A helical minibinder against a bacterial toxin

The starting design was an 89-residue minibinder that laid its first and third helices against a bacterial toxin, possibly a single domain of the full protein.

Target sequence: MCATLYSMKPINWNSTKNQQLISERGISFEDIVFYLQQGALLDDTEHPNSDKYPNQRVFVINIDDYAYLVPYVENQKEIFLKTVIPSRKATKQYLGES

Starting binder sequence: QSEEEVNELFQNYYEKFREIRRLIGKSDKMSIGEMEALLERIEAIIAELERRLAEEKDPEVRAKYEMMIGFYERLREELEEKIEERKAQ

Co-folded model of the target and the binder:
Amino acid sequence: MCATLYSMKPINWNSTKNQQLISERGISFEDIVFYLQQGALLDDTEHPNSDKYPNQRVFVINIDDYAYLVPYVENQKEIFLKTVIPSRKATKQYLGES
Amino acid sequence: QSEEEVNELFQNYYEKFREIRRLIGKSDKMSIGEMEALLERIEAIIAELERRLAEEKDPEVRAKYEMMIGFYERLREELEEKIEERKAQ
């Protein structure tokens, strides 16, 4: 599955994983792409477990005032999204403390 | 067209996309006729988005239209497959 945003490489993902995310968490990679285009990116950082995932980066995305971590890999042709993880820690860090 | 107006327009199309996706996820409870009516709705939305894209000159806004058309085209393809499967039963 593929989507293209202005000034970004094409974004792709595994369609089976997308269906799993929709059924289990009510969120899809289309949600991620839409919110990226709307300017909801909070951060683009290295994966916190770089020993296990040395070539992955993470988008931090604001969706309805909650932060989502989106691990991805990038090559010369595309950005490939791996999964979507809602994060209470990132929500406190990027959107406010309580 | 202000940036806020563009953002609201695309938010409305995205909300409608999510609604239709939810309906397709429940299509096993729909008649073939209801599924075909939903397909006509998707096709009408794609046609309107294509008309708006054809008139849009701002490349950033054009990319938003292209993204949204792609989202709806994938829904159309998924629903067409489900209709075909139902007709084969």

From binder helix 1, Q11, Y14 and F17 rested on the target helix bearing E30, D31 and F34, while R18 and R21 formed salt bridges with target D31 and E30, respectively. From helix 3, K64, M67, M68 and F71 covered target E30, V33, F34 and Q37. The same helix reached the target's N-terminal stretch, with P59, E60 and A63 around target Y6, and R74 against target M1 and C2. All structures and outcomes here came from computed predictions of the interface, not from measurements.

The first round tried E60M, and predicted affinity was essentially unchanged. The glutamate had leaned on target Y6, whereas methionine found no lasting partner, which suggested that this contact contributed little. The starting sequence remained the working design.

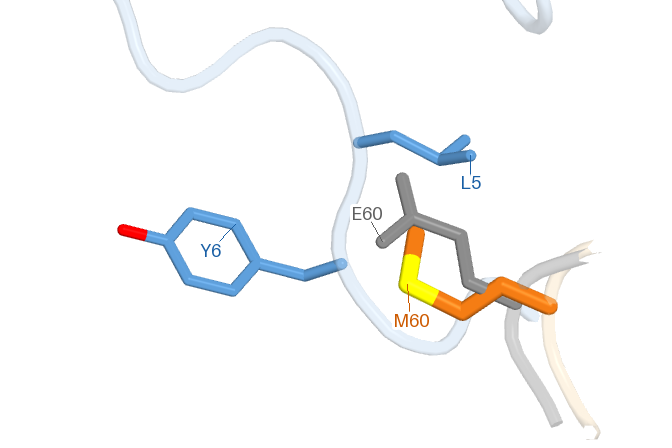
E60M near target L5 and Y6, with the old side chain in gray, the new one in orange and target residues in blue. In every panel, a dashed line is a polar contact in that particular model; the text counts only contacts that most of the models share.

With R74F, predicted affinity fell. Phenylalanine still lay against target M1, but it could not replace the arginine's hydrogen bond to the backbone of target C2. A polar group seemed useful beside this strand.

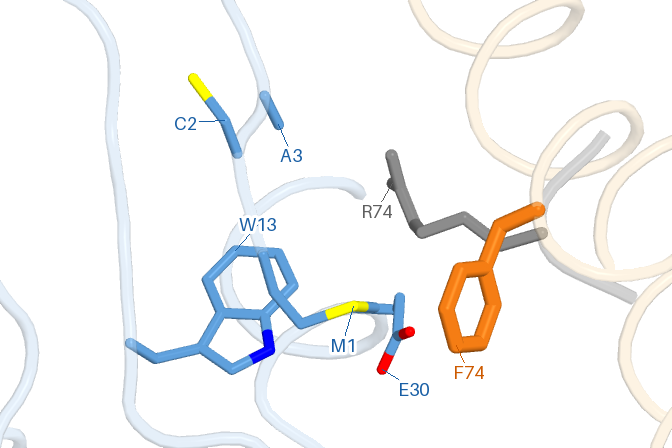
R74F with target M1, C2, W13 and E30.

R74M, at the same position, also underperformed in silico. Methionine let go of both target M1 and C2 and only grazed E30, so a long, flexible chain was apparently no substitute for the guanidinium group.

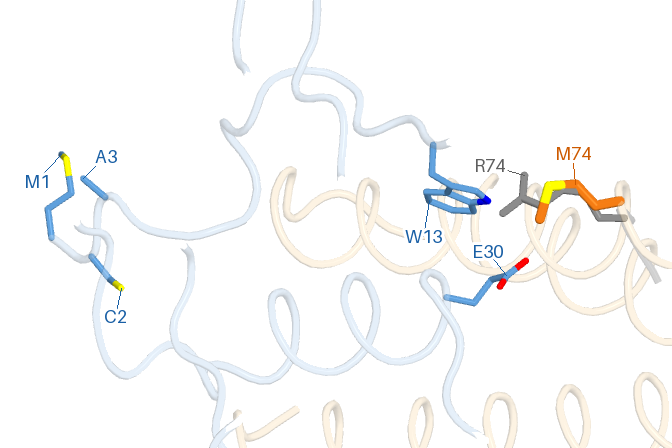
R74M with target M1, C2, W13 and E30.

Next came F71W, which was predicted to bind far worse. Tryptophan stayed on target E30 but traded V33 for F34. The salt bridge to target E30 passed from binder R21 to R74, and binder Y14 and K64 lost hydrogen bonds to the target backbone. The larger ring may have disturbed the seating of both helices.

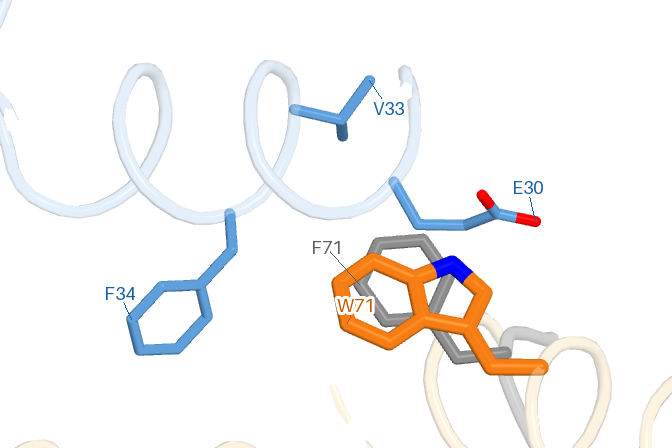
F71W beside target E30, V33 and F34.

F17Y added a hydroxyl on helix 1, and predicted affinity rose. Either ring rested on target E30. Elsewhere, binder Y14, M67 and F71 picked up target Y35, L5 and F34, respectively, although Y14's hydrogen bond to the target backbone, R21's salt bridge and K64's packing were lost. The interface may have settled more favorably, but no new contact of the hydroxyl explained the gain. F17Y entered the working design.

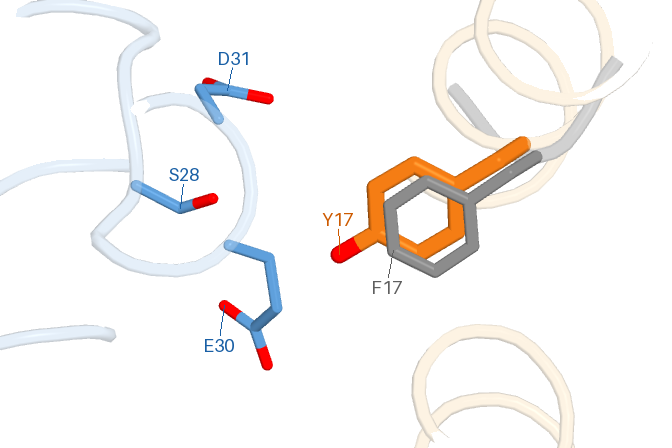
F17Y beside target S28, E30 and D31.

Changing that tyrosine again, with Y17N, made predicted affinity fall sharply. Asparagine kept no stable contact with the target, probably because it was too short to cover target E30 as the ring had.

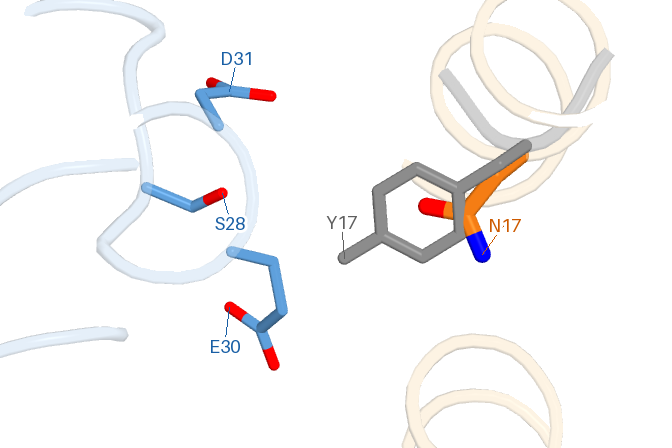
Y17N beside target S28, E30 and D31.

Back on helix 3, E60Y underperformed the working design in silico. Tyrosine retained target Y6 and added a hydrogen bond to the backbone of target Q37. Binder K64 now packed against Q37 and moved its own hydrogen bond from there to target Q38. These contacts offered no clear reason for the decline.

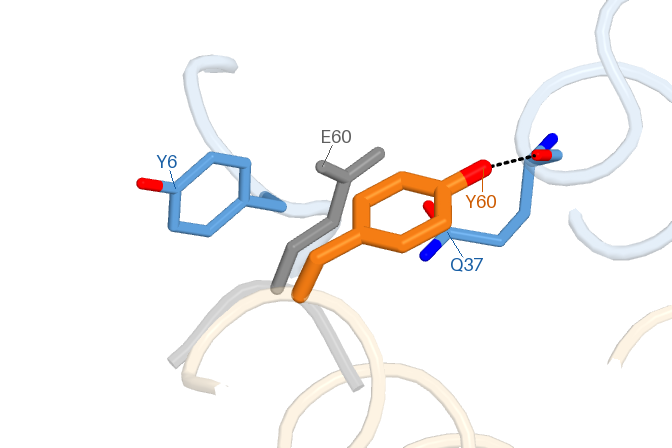
E60Y with target Y6 and Q37.

A63L left predicted affinity about where it was and was not carried forward. Leucine reached target T4 as well as Y6, but binder P59 came off Y6, binder M67 came off target L5, and binder R74 lost its hydrogen bond to target C2. The extra bulk seemed to trade one contact for others.

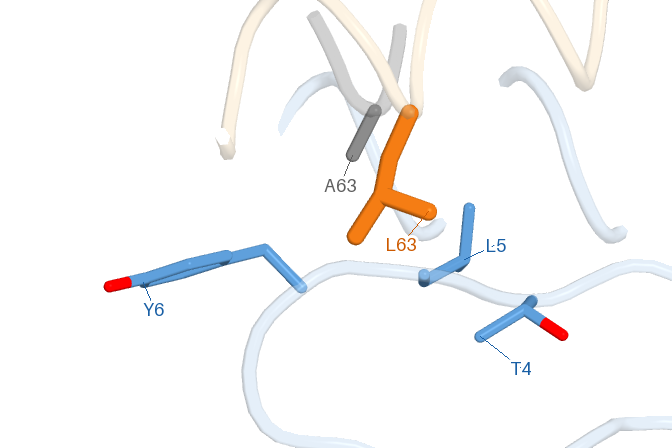
A63L with target T4, L5 and Y6.

The Q11S variant was predicted to bind much worse. Glutamine had lain against target F34, while the shorter serine hydrogen-bonded to target Q38 instead. Binder Y14 and M67 also slipped off target Y35 and L5. The new polar contact apparently could not repay the lost packing.

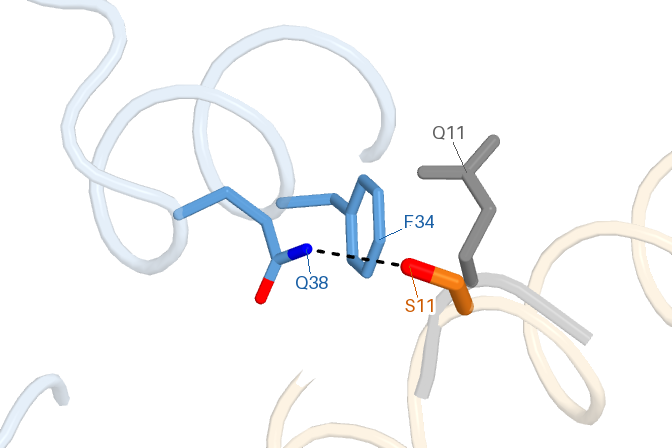
Q11S near target F34 and Q38.

Predicted affinity also fell steeply with Y14M. Methionine still touched target D31 and F34, but gave up the hydrogen bond to D31 and the contact with target Y35. Binder K64, M67 and F71 lost contacts too, suggesting that the tyrosine helped position the whole interface.

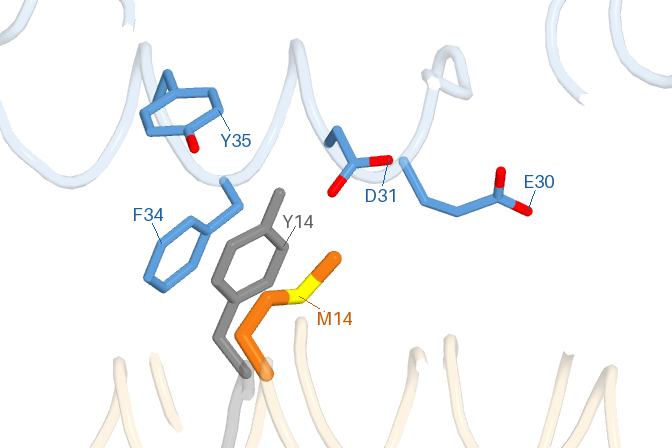
Y14M among target D31, F34 and Y35.

The next round, M67L, made no appreciable difference in silico. Leucine kept target L5, V33 and Q37 and exchanged F34 for A3. Around it, the backbone of binder N7 gained a hydrogen bond to target Q38, while binder Y17 left target E30, among other shifts. Either aliphatic side chain seemed acceptable, and the working design kept methionine.

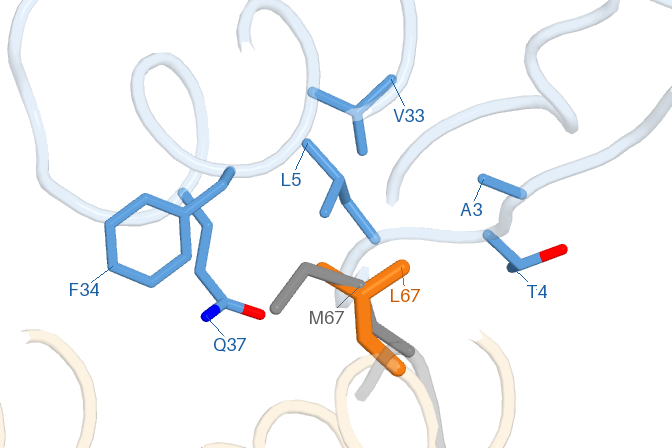
M67L among target A3, L5, V33, F34 and Q37.

F10R was predicted to bind worse. Phenylalanine had only brushed target F34, and arginine packed against it more fully, while binder Y17 gained a hydrogen bond to target S28. However, binder K64 lost its hydrogen bond to target Q37 and M67 its contact with target L5, which may have outweighed those gains.

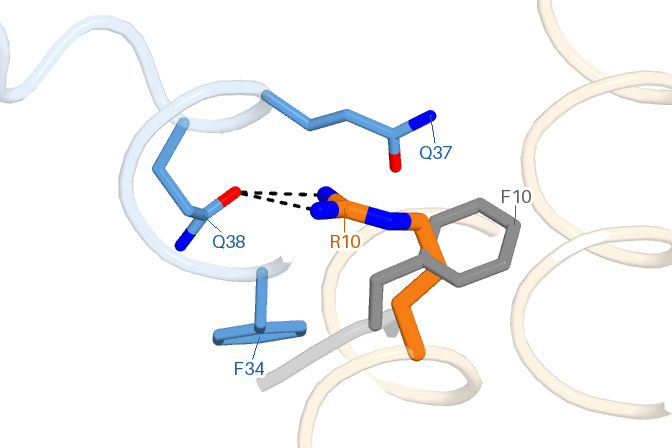
F10R near target F34, Q37 and Q38.

With Y17H, predicted affinity fell. Histidine lay on target E30 just as tyrosine had, so the contacts alone did not account for the result. Its smaller, more polar ring may have covered that surface less well, though better than asparagine did.

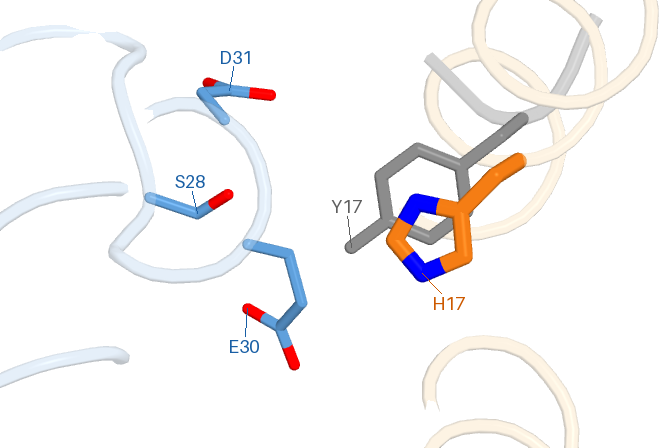
Y17H beside target S28, E30 and D31.

F71K underperformed by a wide margin in silico, and the binder could not be placed reliably on the target. Phenylalanine had covered target E30, V33 and F34. Although lysine might in principle pair with the glutamate, burying a charge beside valine and phenylalanine was probably costly.

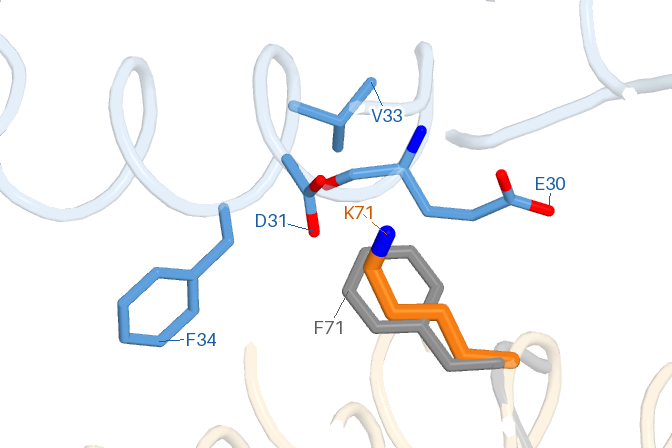
F71K laid onto the earlier design's pose, with target E30, V33 and F34.

Y14I brought a large fall in predicted affinity and left the binding arrangement uncertain. A short, branched side chain could supply neither the hydroxyl for target D31 nor the broad ring for target F34 and Y35. Together with the methionine result, this suggested that hydrophobicity alone was insufficient here.

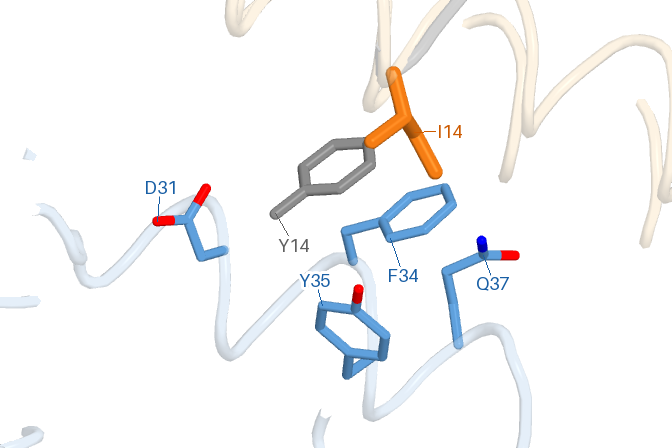
Y14I laid onto the earlier design's pose, with target D31, F34 and Y35.

Y17R was likewise predicted to bind far worse, with no dependable model of the complex from which to read new contacts. Target E30 and D31 might seem to invite a positive charge, but the series at position 17 pointed to a preference for a six-membered aromatic ring.

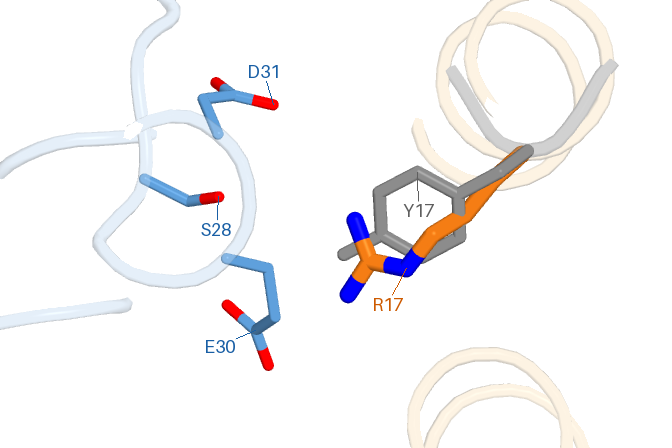
Y17R laid onto the earlier design's pose, with target S28, E30 and D31.

M68F outperformed the working design in silico. Both side chains contacted target F34, and a rigid aromatic ring plausibly fitted it better than flexible methionine. Binder Y17 gained a hydrogen bond to target S28, R21 gained one to the backbone of target G26, and K64 packed against target Q37, although M67 left target L5. The mutation was kept alongside F17Y.

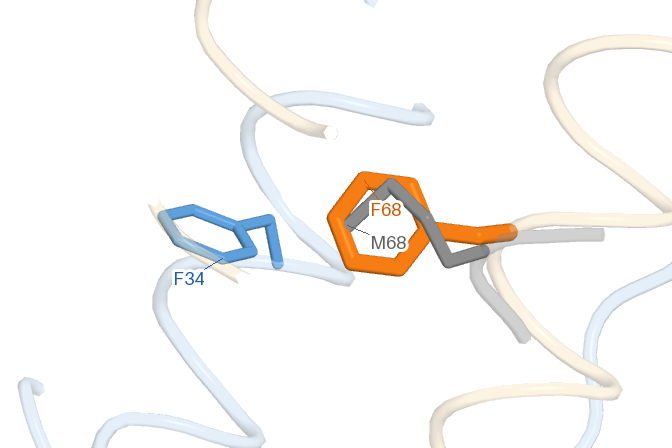
M68F beside target F34.

On that background, R18M made predicted affinity fall markedly. The salt bridge to target D31 disappeared, and methionine found nothing to hold in its place. Neighboring binder residues Y14, Y17 and R21 lost contacts with target D31, S28 and I22, respectively, so the charge pair probably steadied this part of helix 1.

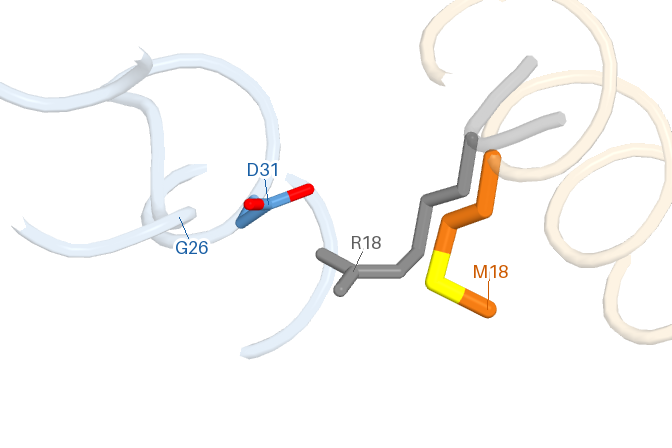
R18M near target G26 and D31.

The best design overall was F17Y+M68F, which had a confidently modelled interface and was predicted to bind far better than the start.

Final binder sequence: QSEEEVNELFQNYYEKYREIRRLIGKSDKMSIGEMEALLERIEAIIAELERRLAEEKDPEVRAKYEMFIGFYERLREELEEKIEERKAQ

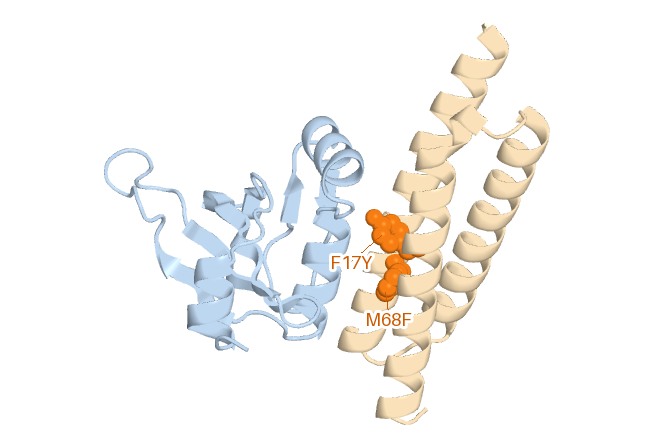
The final complex, with the target in pale blue, the binder in pale orange and the F17Y and M68F side chains as orange spheres.

Taken together, the predictions favored aromatic side chains over the target helix from E30 to Y35. On the binder, that meant tyrosine at 14 to pack and hydrogen-bond to target D31, tyrosine at 17 beside target S28 and E30, and phenylalanines at 68 and 71 around target F34. They also favored arginine on either flank, at 18 for the salt bridge to target D31 and at 74 for the backbone of target C2. In the final model, binder R21 and R74 also paired with target D31 and E30, respectively.

Binder F10 and Q11 were preferable to the replacements tried, even though neither figured in the final interface. Methionine at 60 and leucine at 63 or 67 were tolerated without benefit, while tyrosine at 60 was disfavored. Above all, the predictions argued against replacing the central rings with aliphatic, small polar or charged side chains, enlarging position 71 to tryptophan, or swapping the flanking arginines for hydrophobic residues.